The target was sporulation initiation phosphotransferase F from Nitrososphaeria, or possibly one domain of that protein.

Target sequence: MSSSSDKSIIIVDDEIELADLFKEFLKKEGFNAISFTDPIMALEYFRETSGKHSLIITDMRMPDINGIDLAKNIREINNEIKIFLMTAFDAKDLKDHENFKIARIDRIIQKPIRFPDLREMINDAWKK

The starting design was a 76-residue helical minibinder: QIFSKRTQKLIAEFQAKLREYLARQKREGKDQKAARGKIARLERIFLRFAELGDDNDDDFKELEWIFDVLVARMKQ

Modelled complex:
């Protein structure tokens, strides 16, 4: 895989101003980034492009489909991509979610998140 | 009084930018409900990041960058 493929990131967050802020941050850090406010559109996009991305960062609480359910659907398409879940919930409460085990979340990010911490988490994921 | 003096000043500057944005939208005949919704979201986001950082120079520089990005979303 090319290095640009390995640095491509999908962001899913239904708050448009925040989704755009995350996208601008990732671009500032040198990543290729695309953001979605609609998890259904993100999933459709991923079906068409599943081999081209190395990381999905999704918020937990979104209309229609939550971040754990989105991750479950992603795993049905691509079992190798890294998935980060941003949540305000206690990690203990997430483990009770029906699809949590199937989703195979690589990193749970407790909100609020500092951008330097997010950068470090992403860089750590590329080293593995 | 949970913010440092420099952070309080930056928040006040951001709020002034939100008021400028709203006033400009009114002068241009734009949808006031949409404009008020946008400024509410921008203010909430900015305050959340302001609360998250510590009063050290690196965190303050990051907050200034966030200020600039969010203000850019208000410009024409």
């Amino acid at each position: 895989m090319s290095s640009s493929s390995d640095k491509s990131i999908i962001i899913v967050d239904d708050e448009i101003e925040l989704a755009d802020l995350f996208k601008e941050f990732l671009k500032k850090e040198g990543f290729n980034a695309i953001s979605f406010t609609d998890p259904i559109m993100a999933l459709e996009y991923f079906r068409e492009t599943s081999g081209k991305h190395s990381l999905i960062i999704t918020d937990m609480r979104m209309p229609d489909i939550n971040g754990i359910d989105l991750a479950k659907n992603i795993r049905e398409i691509n079992n190798e991509i890294k998935i980060f879940l941003m949540t305000a919930f206690d990690a203990k409460d997430l483990k009770d979610h029906e699809n949590f085990k199937i989703a195979r979340i690589d990193r749970i990010i407790q909100k609020p998140i500092r951008f330097p911490d997010l950068r470090e988490m992403i860089n750590d994921a590329w080293k593995k | 009084q949970i913010f440092s003096k420099r952070t309080q000043k930056l928040i006040a500057e951001f709020q002034a930018k939100l008021r400028e944005y709203l006033a400009r939208q009114k002068r241009e005949g734009k949808d006031q409900k949409a404009a008020r919704g946008k400024i509410a979201r921008l203010e909430r986001i900015f305050l959340r990041f302001a609360e998250l950082g510590d009063d050290n120079d690196d965190d303050f520089k990051e907050l200034e960058w966030i200020f600039d990005v969010l203000v850019a979303r208000m410009k024409q």

The site lay on the target's helices and neighbouring loops. Target residues L18, L21, F25 and F115 formed its hydrophobic centre, the acidic E15, E17, D20 and E24 lined one edge, and a loop carrying P112, I113 and R114 bordered another. The binder met this surface with its second and third helices. No binding assay was performed, so the structures and the effects on binding described here are all a model's predictions. In each round, one mutation was made to the best design so far, called the template, and compared with it.

## Round 1: F49Y

F49Y, in the binder's second helix, gave a predicted gain and became part of the template. The phenylalanine had rested against target residues L18, L21 and F115; the tyrosine kept L21 and F115 but let go of L18. These contacts alone did not explain the gain. Tyrosine preserves the aromatic ring and adds a hydroxyl, which may have suited a position between hydrophobic side chains and the polar backbone of a target loop.

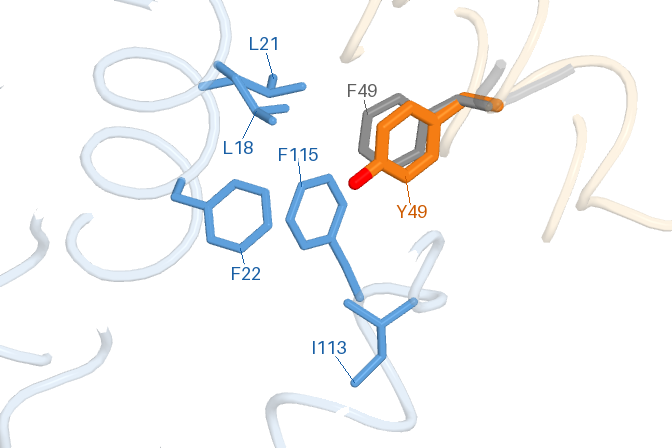
F49Y, with the old side chain in gray, the new one in orange and target residues L18, L21, F22, I113 and F115 in blue. These views use one predicted model apiece and draw its polar contacts as dashes; some don't hold up in repeat predictions, and the text doesn't count them.

## Round 2: W65F

W65F, in the third helix, was level with the template by the score and was not kept. The tryptophan had spanned target residues L21, E24, F25, K28 and F115. The smaller phenylalanine no longer reached L21 or F115, while binder E62 gained a salt bridge to target K28. The new charge pair may have offset the lost packing.

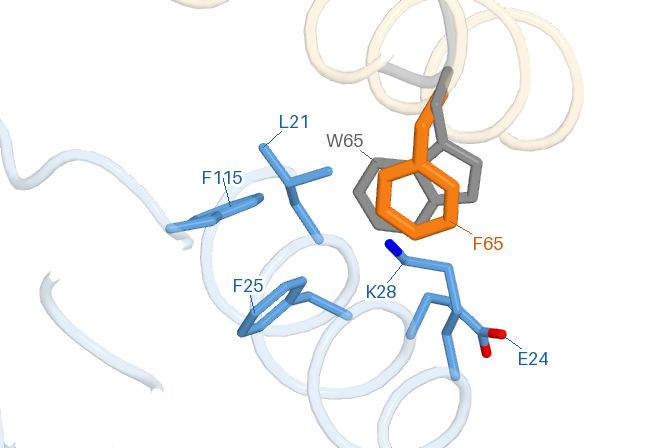
W65F beside target residues L21, E24, F25, K28 and F115.

## Round 3: R73M

With R73M, near the end of the third helix, the design was superior by the score and became the template. The arginine had lain against target D20 and formed a salt bridge with it. Methionine gave up that bridge but touched target E17, D20 and L21. Exposed salt bridges are often worth little because water competes for both charges, so extending the nonpolar cover to L21 was plausibly a good trade.

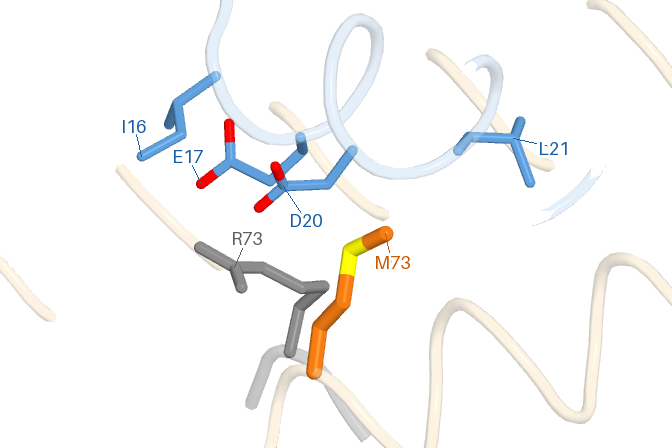
R73M with target residues E17, D20 and L21.

## Round 4: I45E

I45E, in the second helix, brought a large predicted loss and was discarded. The isoleucine had sat against target E17 and L18. With glutamate, the binder was modelled in a different pose, where the new residue touched target F36 and M41 and hydrogen-bonded to T37 and to the backbone of T37 and D38. A negative charge between an acid and a leucine probably made the original site unfavourable, and new hydrogen bonds elsewhere were no sign of improvement.

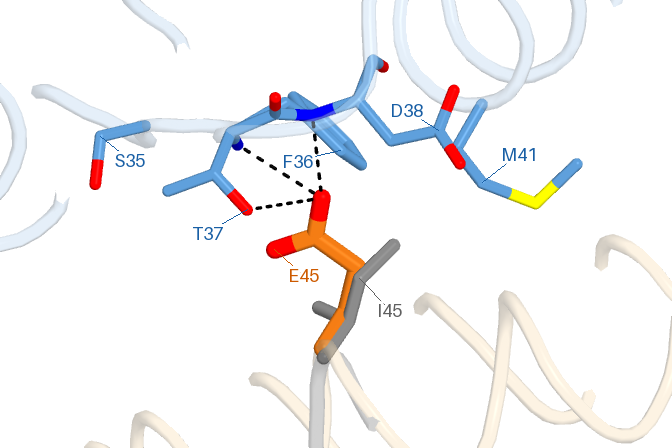
I45E, with the old binder laid onto the new pose, near target residues F36, T37, D38 and M41.

## Round 5: M73Y

The M73Y variant was far inferior by the score, so methionine stayed. Where the methionine had reached target E17, D20 and L21, the tyrosine touched only L21, and the binder shifted on the target. A broad, rigid ring may have been unable to settle into a space that accommodated flexible, unbranched side chains.

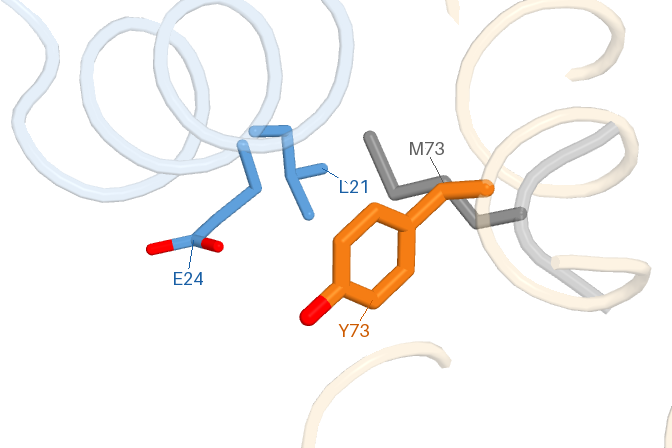
M73Y, with the old binder laid onto the new pose, beside target residues L21 and E24.

## Round 6: Y49M

A large predicted loss followed Y49M, and the template kept its tyrosine. In the template's model, that ring leaned on target F115. With methionine, the binder could not be placed on the target with confidence, leaving no reliable new contacts to examine. Since both phenylalanine and tyrosine had supported a defined complex, the position seemed to need the flat surface of an aromatic ring.

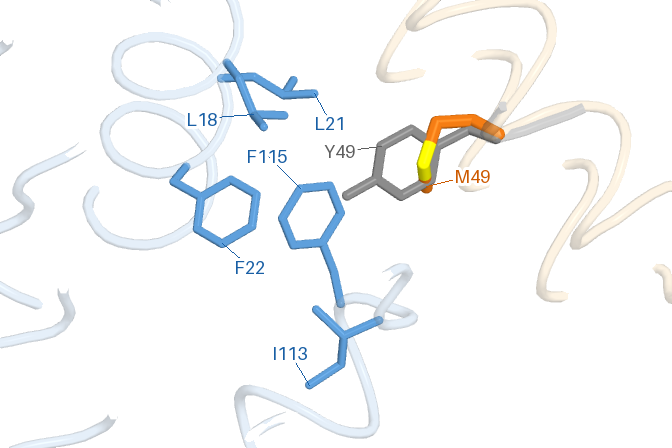
Y49M, with the variant laid onto the earlier pose, among target residues L18, L21, F22, I113 and F115.

## Round 7: I66M

I66M, in the third helix, left the design far inferior by the score and was dropped. Both side chains contacted target L21 and F115, so the contacts did not account for the loss. One possibility is that the compact, branched isoleucine filled this space more snugly than methionine, which also has more freedom of motion to lose on burial.

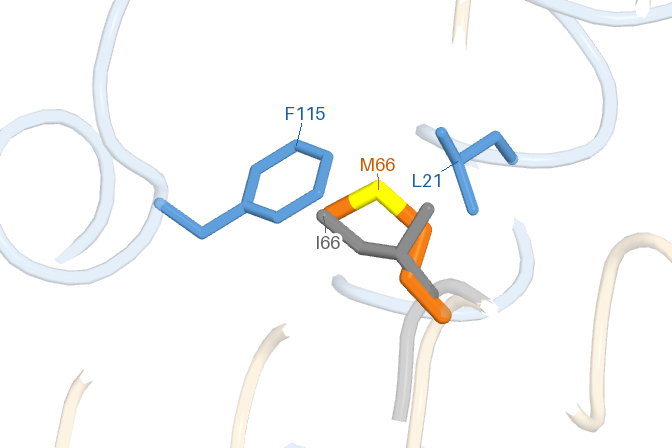
I66M against target residues L21 and F115.

## Round 8: L42K

L42K, in the second helix, produced a large predicted loss and was set aside. The leucine had rested on target E17. Lysine kept that contact and added a salt bridge to the same residue, so the contacts alone would have suggested a gain. Perhaps the leucine also supported the binder's own helical packing, or the lysine crowded positive charge beside binder K38 and R41.

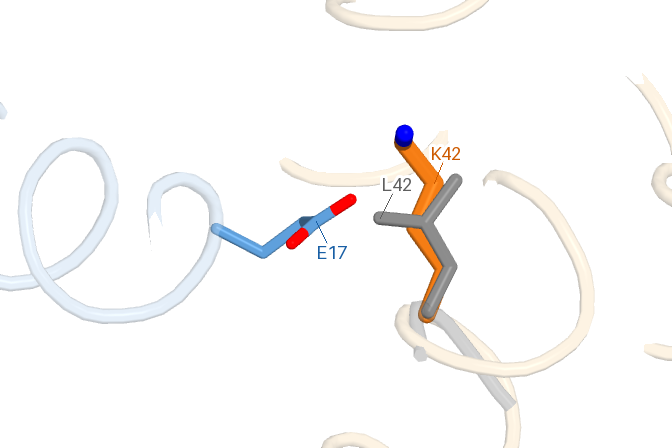
L42K next to target residue E17.

## Round 9: V69M

The mutation V69M, in the third helix, was inferior by the score, and valine remained. Old and new side chains alike met target L21 and E24, leaving the cause unclear. Methionine reached no additional target residue, and its extra length may have been awkward where the short valine already fitted.

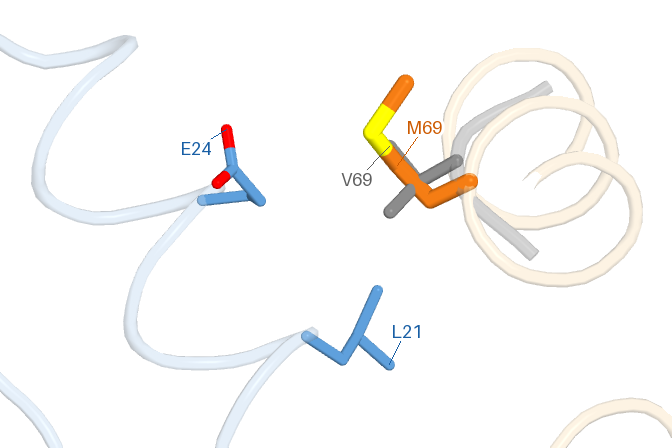
V69M facing target residues L21 and E24.

## Round 10: L42P

For L42P the result was a large predicted loss, and the template was unchanged. Proline still touched target E17, as leucine had, but binder M73 lost its contact with target L21. Proline lacks the backbone amide hydrogen needed for helical hydrogen bonding. It probably distorted the second helix, with effects that carried across to the third.

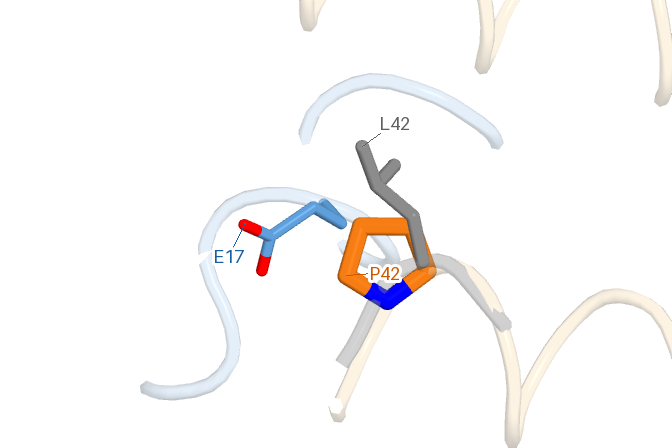
L42P alongside target residue E17.

## Round 11: K38H

K38H, earlier in the second helix, was far inferior by the score and was not carried forward. The lysine had only grazed target E17, yet the histidine variant yielded no trustworthy placement of the binder. So light a contact did not explain so large an effect. Histidine is mostly neutral and favours helices less than lysine does, so either charge or helix stability could have mattered.

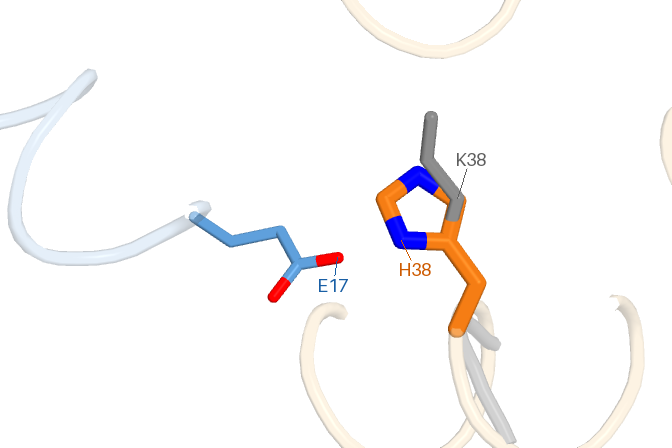
K38H, with the variant laid onto the earlier pose, near target residue E17.

## Round 12: L52F

L52F, in the second helix, made no appreciable predicted difference, and leucine was retained. Either side chain lay against P112 and R114 of the target loop. This edge of the interface apparently had room for a larger hydrophobic group but offered it nothing more to grip.

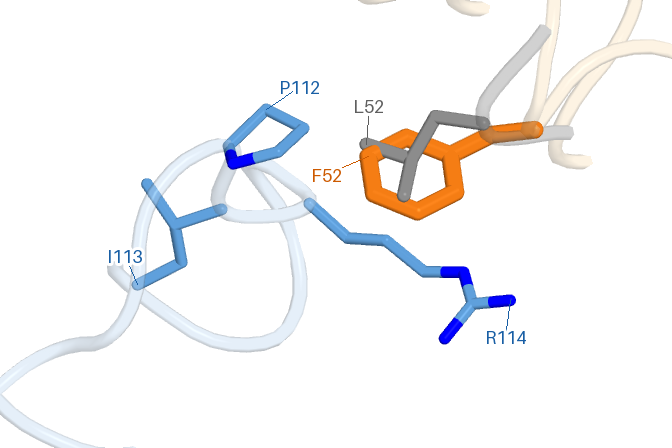
L52F at target residues P112, I113 and R114.

## Round 13: L42A

L42A gave a predicted loss and was rejected. The leucine had touched target E17, whereas the short alanine made no lasting contact with the target. Alanine suits helices well, so missing bulk was the likelier cause. The loss was milder than with lysine or proline, consistent with a position that preferred a sizeable nonpolar residue and suffered further from charge or backbone strain.

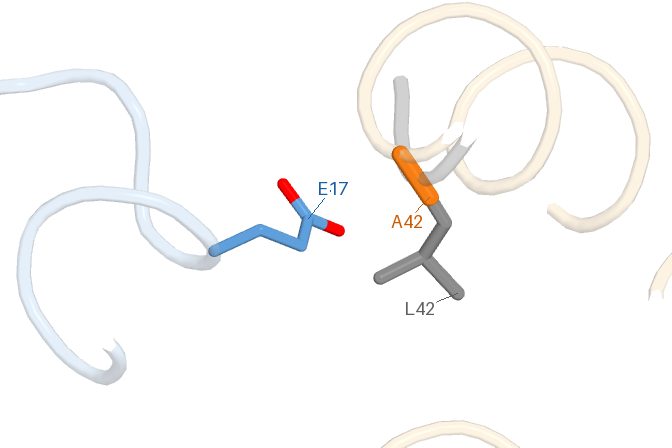
L42A shown with target residue E17.

## Round 14: R48D

R48D, in the second helix, delivered a predicted gain and joined F49Y and R73M in the template. The arginine had held its positive charge close to target K111. Aspartate removed that pairing of like charges and settled against target P112, while binder R41 picked up a contact with target E15. Relief of repulsion was a likely explanation, although no salt bridge to K111 appeared.

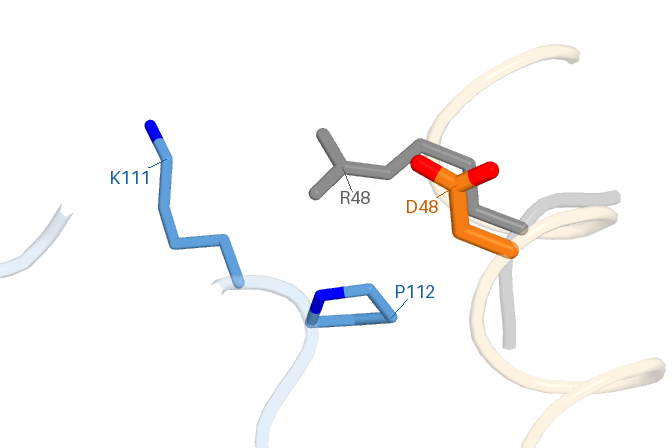
R48D near target residues K111 and P112.

## Round 15: I45Y

By the score, I45Y was inferior to the template, which kept isoleucine. In place of isoleucine's contacts with target E17 and L18, tyrosine reached L18, L21 and P112. The nearby salt bridges also rearranged: binder K38 paired with target E17, binder R41 left E17 to pair with target E15, and binder R44 lost its bridge to E15. The bulky ring may have disturbed this network more than its new packing could repay.

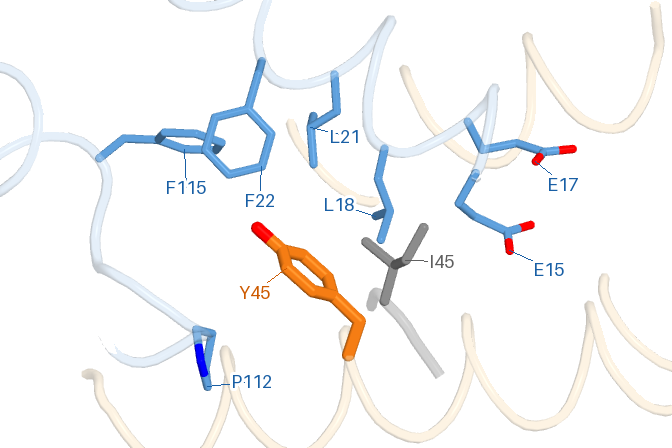
I45Y among target residues including E15, E17, L18, L21 and P112.

## Round 16: M73E

M73E came out about even by the score, and the template stayed as it was. Glutamate kept methionine's contacts with target E17 and D20, lost L21, and brought a negative charge close to D20. Meanwhile binder K38 gained a salt bridge to target E17, which may have compensated. Taken with the arginine and tyrosine variants, this suggested that a flexible side chain of moderate size mattered more here than pairing charges with D20.

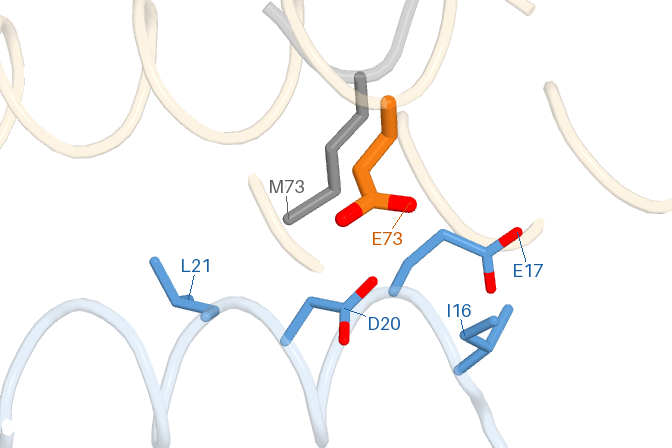
M73E beside target residues E17, D20 and L21.

## Round 17: E13R

E13R, in the binder's first helix, brought neither a predicted gain nor a loss and was not adopted. Neither glutamate nor arginine made a persistent contact with the target. The position lay away from the interface, which probably explains why even a reversal of charge was tolerated.

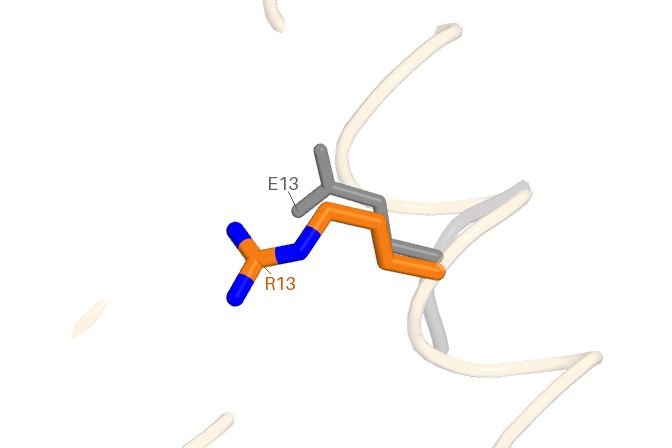
E13R, with no target residue close enough to be drawn.

## The final design

The best design carried F49Y, R73M and R48D and was far superior to the start by the score: QIFSKRTQKLIAEFQAKLREYLARQKREGKDQKAARGKIARLERIFLDYAELGDDNDDDFKELEWIFDVLVAMMKQ

Its interface was predicted with confidence. In this model, binder Y49 lay against target P112 and F115 and hydrogen-bonded to the backbone of target I113, a possible reason for tyrosine's advantage over phenylalanine.

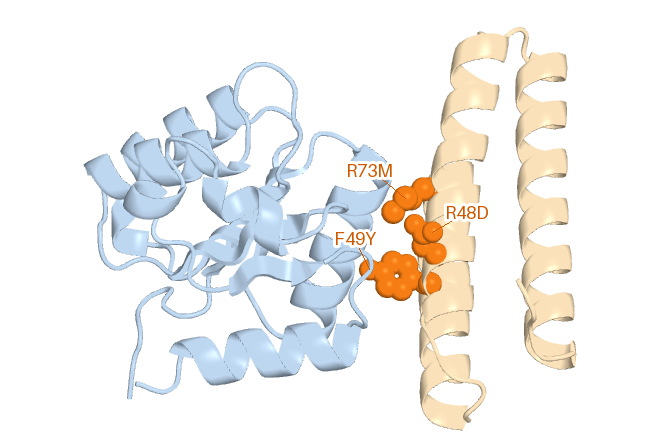
The whole final complex, with the target in pale blue, the binder in pale orange and the side chains changed by R48D, F49Y and R73M as orange spheres.

For this target, the predictions favoured a closely fitted hydrophobic face over L18, L21 and F115. On the binder, that meant isoleucine at 45 and 66, a small valine at 69, an aromatic ring at 49, preferably tyrosine, and leucine nearby at 42. Binder positions 52 and 65 also carried packing contacts but were more forgiving, each accepting phenylalanine. Position 73 did best with a flexible, medium-sized side chain, methionine and glutamate faring about equally.

Around that face, the favoured design paired binder R41 and R44 with target E17 and E15, and binder D59 with target R114, although these binder positions were never varied. Near target K111, aspartate was preferred to arginine at binder position 48. The predictions argued against charge at binder positions 42 and 45, proline or alanine at 42, tyrosine at 45 or 73, histidine in place of K38, and methionine as a stand-in for the ring at 49 or the branched side chains at 66 and 69.